The starting design is a 64-residue minibinder made of two helices joined by an acidic loop. It sits against a GntR-type helix-turn-helix domain-containing protein from Actinomycetes.

Target: MTMSSVQDEDGRIVAPPSMADLATQALRAMILSGELPPGTRLVEAKLTERLGVSRPPLREALQILAFEGLVVPHPRRGVIVRPLTRHDVYEIVTLREELEAFAVRIGIPVRSPERLQACRDALAAFEQAGRDGDEGVFTQRKYDFHQSIVALAGHERVTEAYRALSLQMQLCMALNRSARRDGESLMQNVERHRELLTIIEGGDPDAVLQALADHGHGSFLDAVVDQLDGGTPDSERWLAERRSR

Starting binder: MSRLEELKEEYKRLFDEYLDLIDENYPDDEDDEALDEKDMEKYEPIYRKVQRILAELRAEARRS

Backbone model:
Amino acid sequence: MTMSSVQDEDGRIVAPPSMADLATQALRAMILSGELPPGTRLVEAKLTERLGVSRPPLREALQILAFEGLVVPHPRRGVIVRPLTRHDVYEIVTLREELEAFAVRIGIPVRSPERLQACRDALAAFEQAGRDGDEGVFTQRKYDFHQSIVALAGHERVTEAYRALSLQMQLCMALNRSARRDGESLMQNVERHRELLTIIEGGDPDAVLQALADHGHGSFLDAVVDQLDGGTPDSERWLAERRSR
Amino acid sequence: MSRLEELKEEYKRLFDEYLDLIDENYPDDEDDEALDEKDMEKYEPIYRKVQRILAELRAEARRS
């Protein structure tokens, strides 16, 4: 994605968002809110009408989202929201949990005031998204907060690996939000994450690992998996073991 | 023009070509209908080019 600017050679003036930027943000929010579920075909004529934009900015948005992996070209359906399978969720969740655990073991107690402050800032942005009520943005800010926790390790390779899972994990969260809308308010969810930050600041890596394990990855993932096809012997074994806990 | 910018321009061109082909054959949402398998041979070459340029662009963006 390339930002447009009215910039001269020595200074920067941040231009207002372009129509392509606005379309990208709106479409991303629709996907991450669950309004456009995984596998949904993205039809240009419907989206231009829905978003009130012409085709050129919409196509730029689709190009950006395809680069990010949130949408994919499909040989028979044009462009679709990235589909997920039960096996995909298994791979995403198990890898993410190991990367988080590794990052916590290295990074807690936090030794960098700058990294801890970045974590606080990410929580504040997440809290603001909860007040604003935009569930797609809420999903994005929640994941930014989790990314900031992994970043506490100061381990670039772990941070990059975790970031590579970011959009897929956000899609998983969007599916769960659709399935469990009656359970927890946005601000109740924010409060649980604020409590997690308090535990992080406490400096005991085992307490942080326990808090992460308790923090809602398990039960809502069961609901997500129940909506999906494409299980494998590995994914089904994992799910059965997880449910017996 | 940098290598990254060249790849971005080629990606944009290929992606637009792919979307034009979809639009020409499926201008409206036929709701849950997939493209005919005969039509797949028509799109397969450009679809593979789009997949290749995406992979190349992602790799180059990591270096930059």

The binder's first helix lays Tyr11, Phe15 and Leu19 along the target helix bearing Arg59, Gln63 and Ala66, while Asp20 and Asp23 pair with target Arg59 and Arg55. The second helix reaches from target Pro75 to Phe67. All structures and binding changes here are computed predictions, not experimental observations. Each mutant is built on, and compared with, the best binder so far, which I call the template.

K8I+Y47I changes Lys8, which has no lasting target contact, and Tyr47, which rests on target Pro73, His74 and Pro75 from the second helix. The mutant ranks worse. Ile8 stays disengaged, and Ile47 reaches the prolines but misses His74, so the shorter side chain probably covers this strand less well.

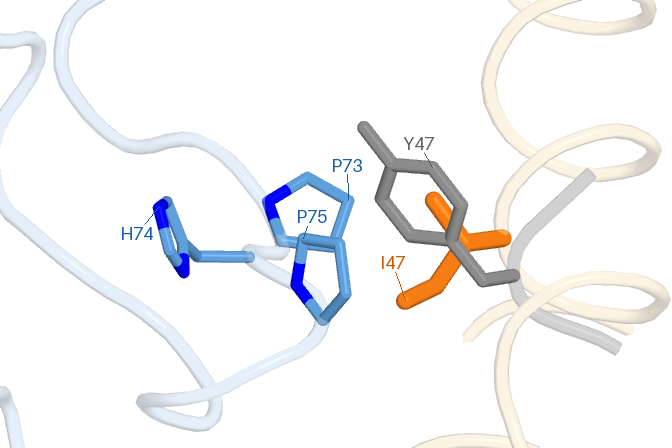
Y47I beside target Pro73, His74 and Pro75, with the old side chain gray, the new one orange and target residues blue. These views use one predicted model apiece and draw its polar contacts as dashes; the discussion ignores those that don't recur across predictions.

Y47N+R58M alters the same tyrosine along with Arg58, which lies against target Phe67 and hydrogen-bonds to the backbone of Ala66 and Phe67. This pair ranks far worse, with no reliable placement on the target. Asparagine offers little nonpolar surface and methionine lacks arginine's hydrogen-bond donors, so either could be responsible.

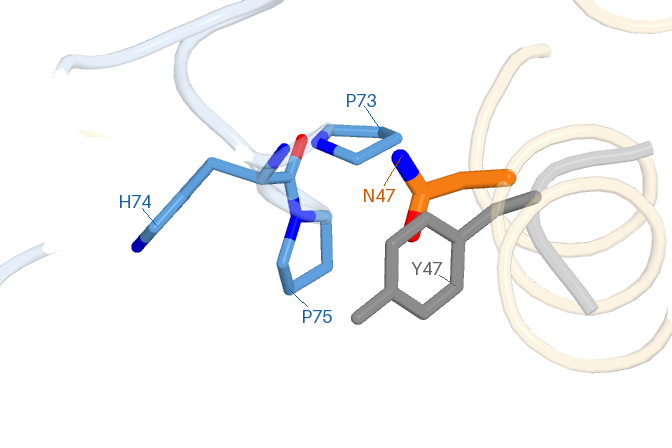
Y47N with target Pro73, His74 and Pro75.

In K12L+L57F, the outgoing Lys12 leans on target Gln63 and Leu57 on target Phe67. The result ranks far worse. The docking is too uncertain to read contacts from, leaving the cause open.

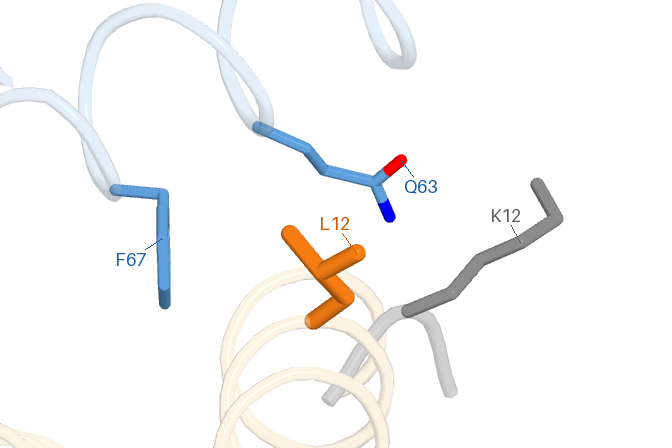
K12L with target Gln63 and Phe67.

F15L+E30I replaces Phe15, nestled among target Leu62, Gln63, Ala66 and Val79, and the loop's Glu30, which grazes target Arg41. It ranks far worse, again without a trustworthy binding geometry. My guess is that leucine underfills the ring's hydrophobic site, though the loop substitution may contribute.

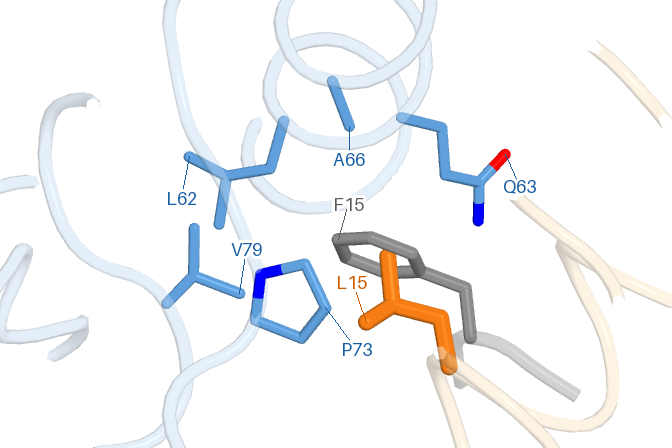
F15L amid target Leu62, Gln63, Ala66, Pro73 and Val79.

D16N+Y18F involves two first-helix residues. Asp16 hydrogen-bonds to target Gln63, while Tyr18 contacts target Pro73 and Gly78 and hydrogen-bonds to the backbone of His74 and Gly78. This mutant ranks better and becomes the template. Asn16 preserves the Gln63 bond, and Phe18 keeps the packing without the hydroxyl's bonds. Binder Asp28 also meets target Val43, and binder Val50 meets target Pro73. Burying less polar chemistry may help, but neither substitution can be credited alone.

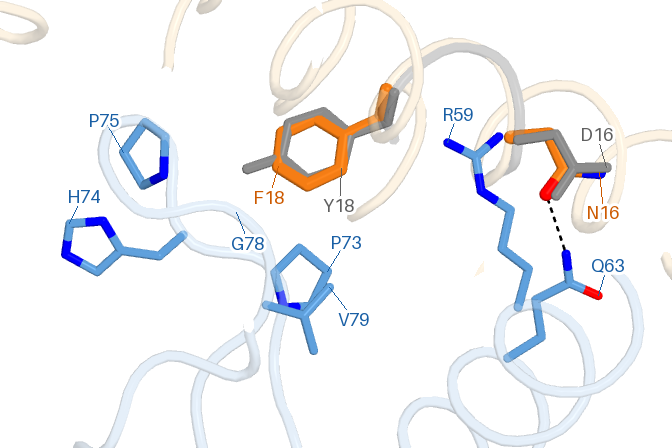
Y18F and D16N near target Arg59, Gln63, Pro73, His74 and Gly78.

F15E+Q51K pairs a change at the well-packed Phe15 with one at Gln51, which only brushes target Pro73. The ranking is far worse. Lys51 remains peripheral, while Glu15 hydrogen-bonds to target Gln63 but abandons Leu62, Ala66 and Val79. Binder Tyr11 and Asn16 lose their Gln63 bonds too. A carboxylate is probably a poor substitute for a ring on this nonpolar patch.

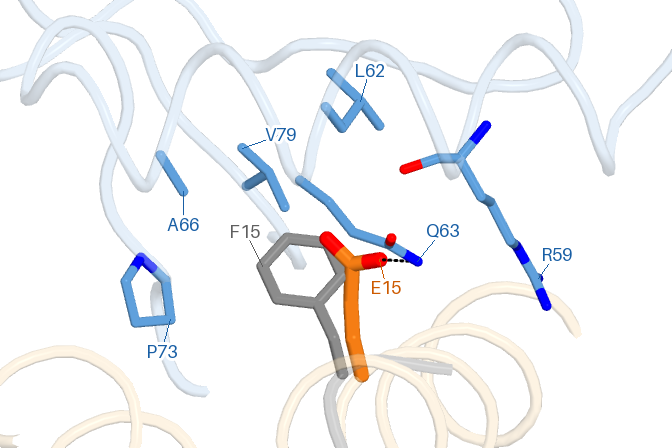
F15E among target Leu62, Gln63, Ala66 and Val79.

F18I+D20Q swaps out Phe18, on target Pro73 and Gly78, and Asp20, the salt-bridge partner of target Arg59. This one ranks far worse. Ile18 merely skims target Val79, and Gln20 holds Arg59 by a neutral hydrogen bond. Both the lost ring packing and the lost charge pair are plausible costs.

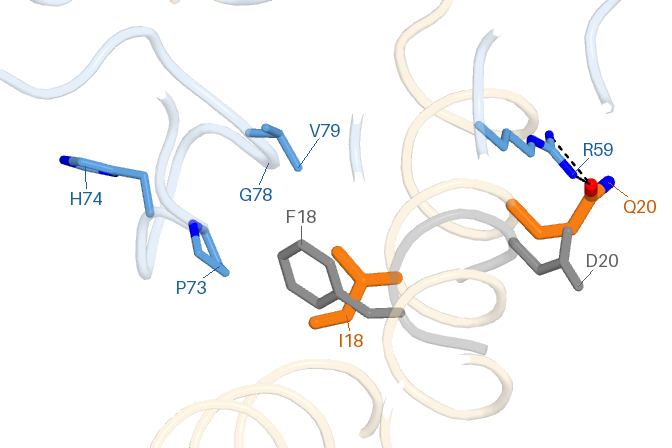
F18I and D20Q with target Arg59, Pro73, Gly78 and Val79.

With L19K+Y47F, the residues replaced are Leu19, against target Arg59, and Tyr47, on the target's Pro73 to Pro75 stretch. The mutant ranks far worse. Phe47 retains the tyrosine's partners, and Lys19 touches target Glu44, Arg59 and Val79 without forming a salt bridge. Binder Phe15 also slips off target Ala66. I suspect the lysine, which puts positive charge beside an arginine.

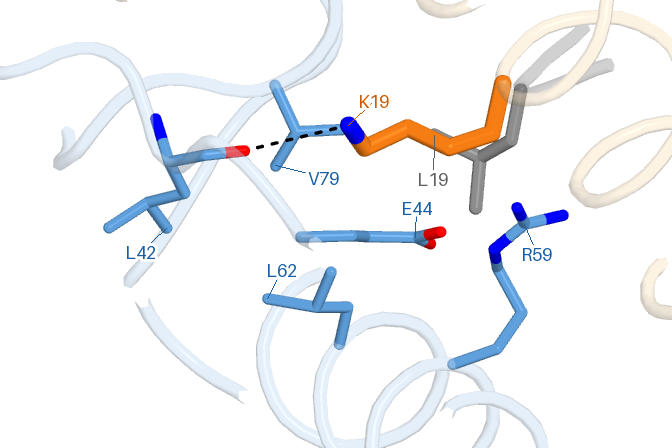
L19K near target Glu44, Arg59, Leu62 and Val79.

F18Y+Y26I returns a hydroxyl to the ring on target Pro73 and Gly78, and changes the loop's Tyr26, which rests on target Arg41. It ranks about the same, so the template stays. Tyr18 recovers its backbone hydrogen bonds, Ile26 contacts target Arg41 and Arg77, and the loop gains backbone bonds to target Arg41 and Lys46. Extra hydrogen bonds need not improve predicted binding, perhaps because they replace bonds to water, although the substitutions could also offset each other.

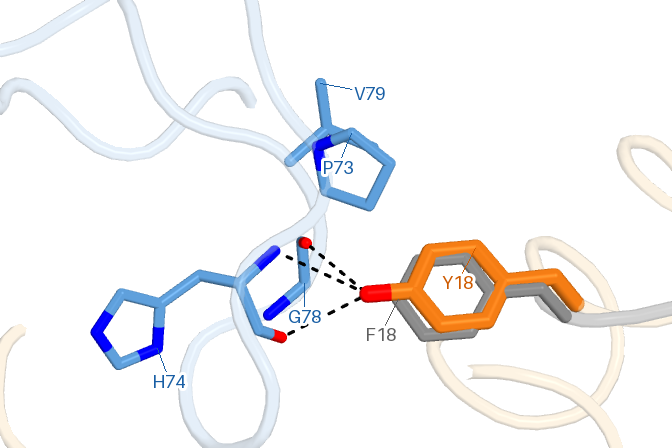
F18Y with target Pro73, His74, Gly78 and Val79.

F18E+M40F changes that same Phe18 plus Met40, which lies on target Pro75 and Arg76 from the second helix. Here the design ranks far worse. Glu18 hardly reaches Pro73, and Phe40 keeps only Arg76. A new salt bridge between binder Asp36 and target Arg77 apparently cannot make up for the lost packing.

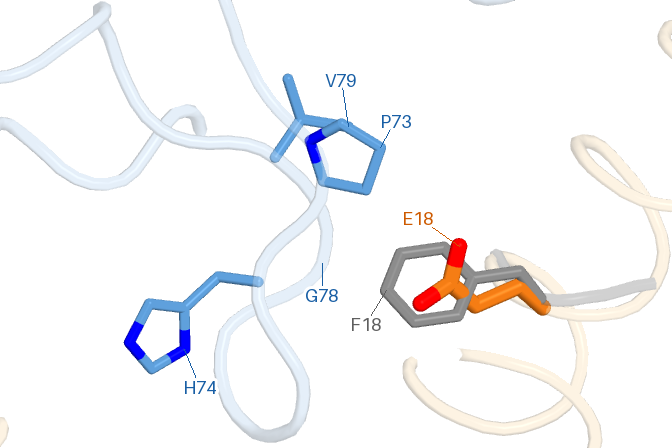
F18E beside target Pro73, His74, Gly78 and Val79.

Y26I+E33P lies entirely in the loop, where Tyr26 contacts target Arg41 and Glu33 grazes target Arg76. The mutant ranks better and takes over as template. Ile26 stays on Arg41, Pro33 lightly touches Arg76 and Arg77, and binder Pro27 gains a backbone hydrogen bond with Arg41. Proline may stiffen the loop in a useful shape. Y26I's previous appearance had a different partner, so it does not settle which substitution helps.

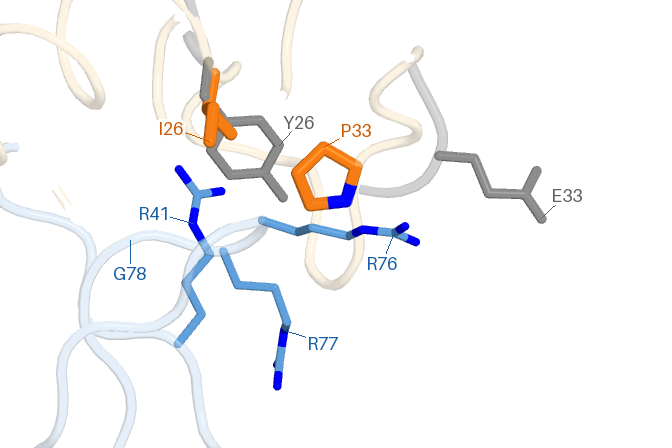
Y26I and E33P near target Arg41, Arg76, Arg77 and Gly78.

K12R+E30Y replaces Lys12, against target Gln63, and Glu30, which now has a backbone hydrogen bond with target Arg41. The ranking is essentially unchanged, and the template is kept. Arg12 packs much as lysine does, while Tyr30 loses the bond and only brushes target Arg41 and Arg76. That bond appears dispensable, and position 12 seems to accept either long basic side chain.

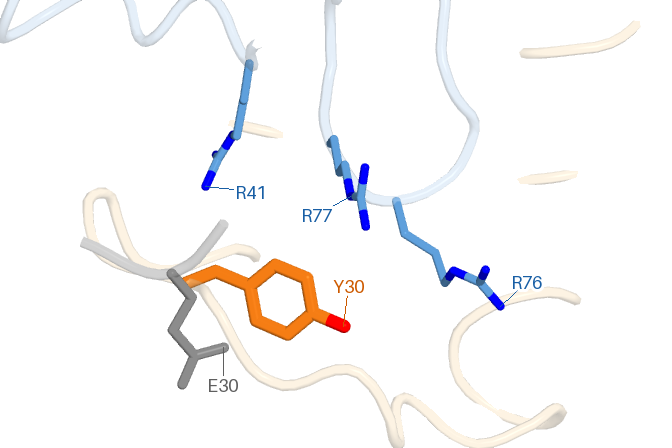
E30Y with target Arg41, Arg76 and Arg77.

F18V+E30I revisits Phe18, on target Pro73 and Gly78, and Glu30, bonded to target Arg41. The combination ranks far worse. Ile30 preserves the backbone bond, but Val18 scarcely meets Pro73, and binder Met40 and Tyr47 lose target Arg76 and His74, respectively. As with isoleucine and glutamate at 18, the likely problem is that no flat ring spans Pro73 and Gly78.

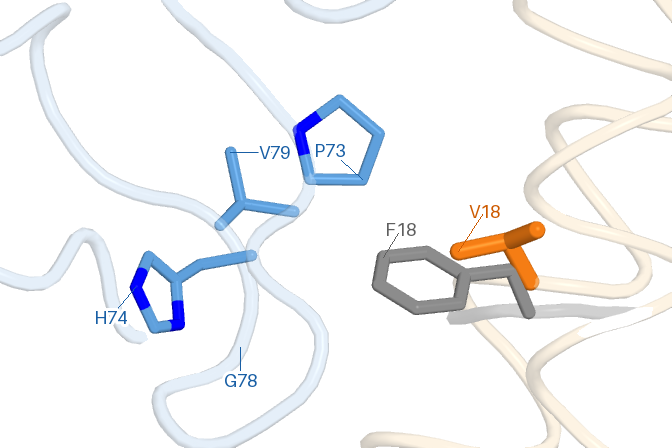
F18V beside target Pro73, His74, Gly78 and Val79.

In N16E+D28W, the old Asn16 hydrogen-bonds to target Gln63 and the loop's Asp28 touches target Val43. This ranks worse. Trp28 extends the contact to target Ala45, but Glu16 gives up the hydrogen bond. Since aspartate and asparagine both make that bond, glutamate's extra length is a likelier obstacle than its charge.

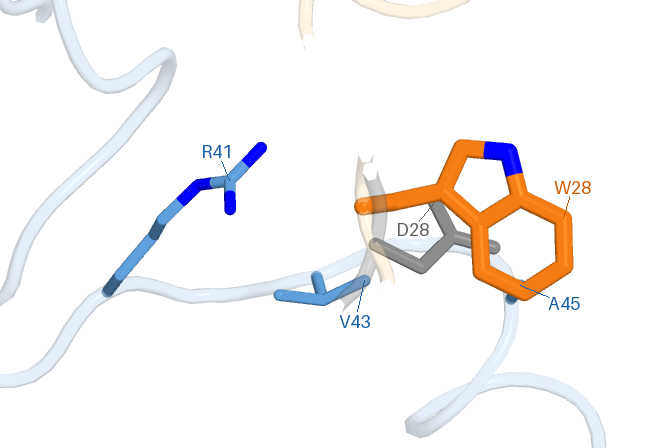
D28W with target Arg41, Val43 and Ala45.

D31A+R58A trims Asp31, in glancing contact with target Arg77, and Arg58, which engages the backbone of target Ala66 and Phe67 as well as the Phe67 side chain. The mutant ranks far worse. Ala31 remains marginal, while Ala58 loses the hydrogen bonds and most of the packing. Arginine probably caps the exposed carbonyls at the end of this target helix, which neither alanine nor methionine can do.

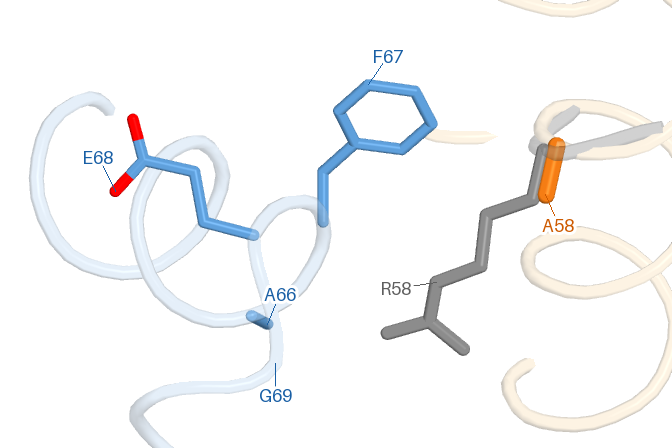
R58A near target Ala66, Phe67, Glu68 and Gly69.

D32N+Y43I changes two fringe residues: Asp32 in the loop skims target Arg77, and Tyr43 in the second helix skims target Pro75. This mutant ranks better and is carried forward. Asn32 is still peripheral, but Ile43 settles onto Pro75. A compact hydrophobic side chain may fit the proline more snugly, though D32N could share the credit.

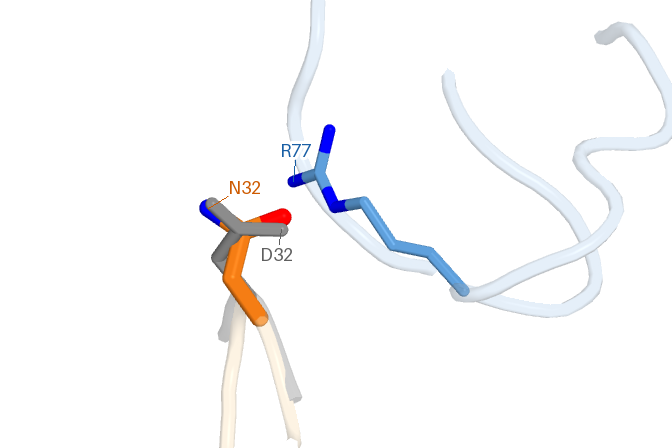
D32N beside target Arg77.

The best design overall therefore carries D16N+Y18F+Y26I+D32N+E33P+Y43I. It ranks far better than the start, and its modelled interface is confident.

Final binder: MSRLEELKEEYKRLFNEFLDLIDENIPDDEDNPALDEKDMEKIEPIYRKVQRILAELRAEARRS

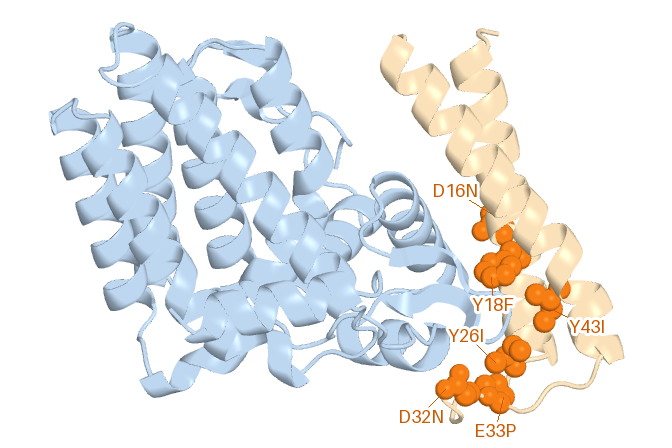
The final complex, with the target pale blue, the binder pale orange and side chains that differ from the start as orange spheres.

Because the substitutions come in pairs, position-by-position preferences are inferences. The predictions favor a binder with an aromatic core: Phe15 over target Leu62, Ala66 and Val79, phenylalanine or tyrosine at 18 across target Pro73 and Gly78, and Tyr47 along target Pro73 to Pro75. Around it they favor nonpolar side chains, with Leu19 against target Arg59, Met40 and Ile43 on target Pro75, and Leu54 and Leu57 on target Phe67.

The favored polar partners are Arg58 at the end of the target helix, a short hydrogen-bonding residue at 16 for target Gln63, and aspartates at 20 and 23 facing target Arg59 and Arg55, though 23 is never varied. The loop is more accommodating, and the best version has Ile26 and Pro33, with backbone bonds to target Arg41 and Arg77. The predictions argue against shrinking the core rings, putting charge at 15, 18 or 19, and giving up Arg58.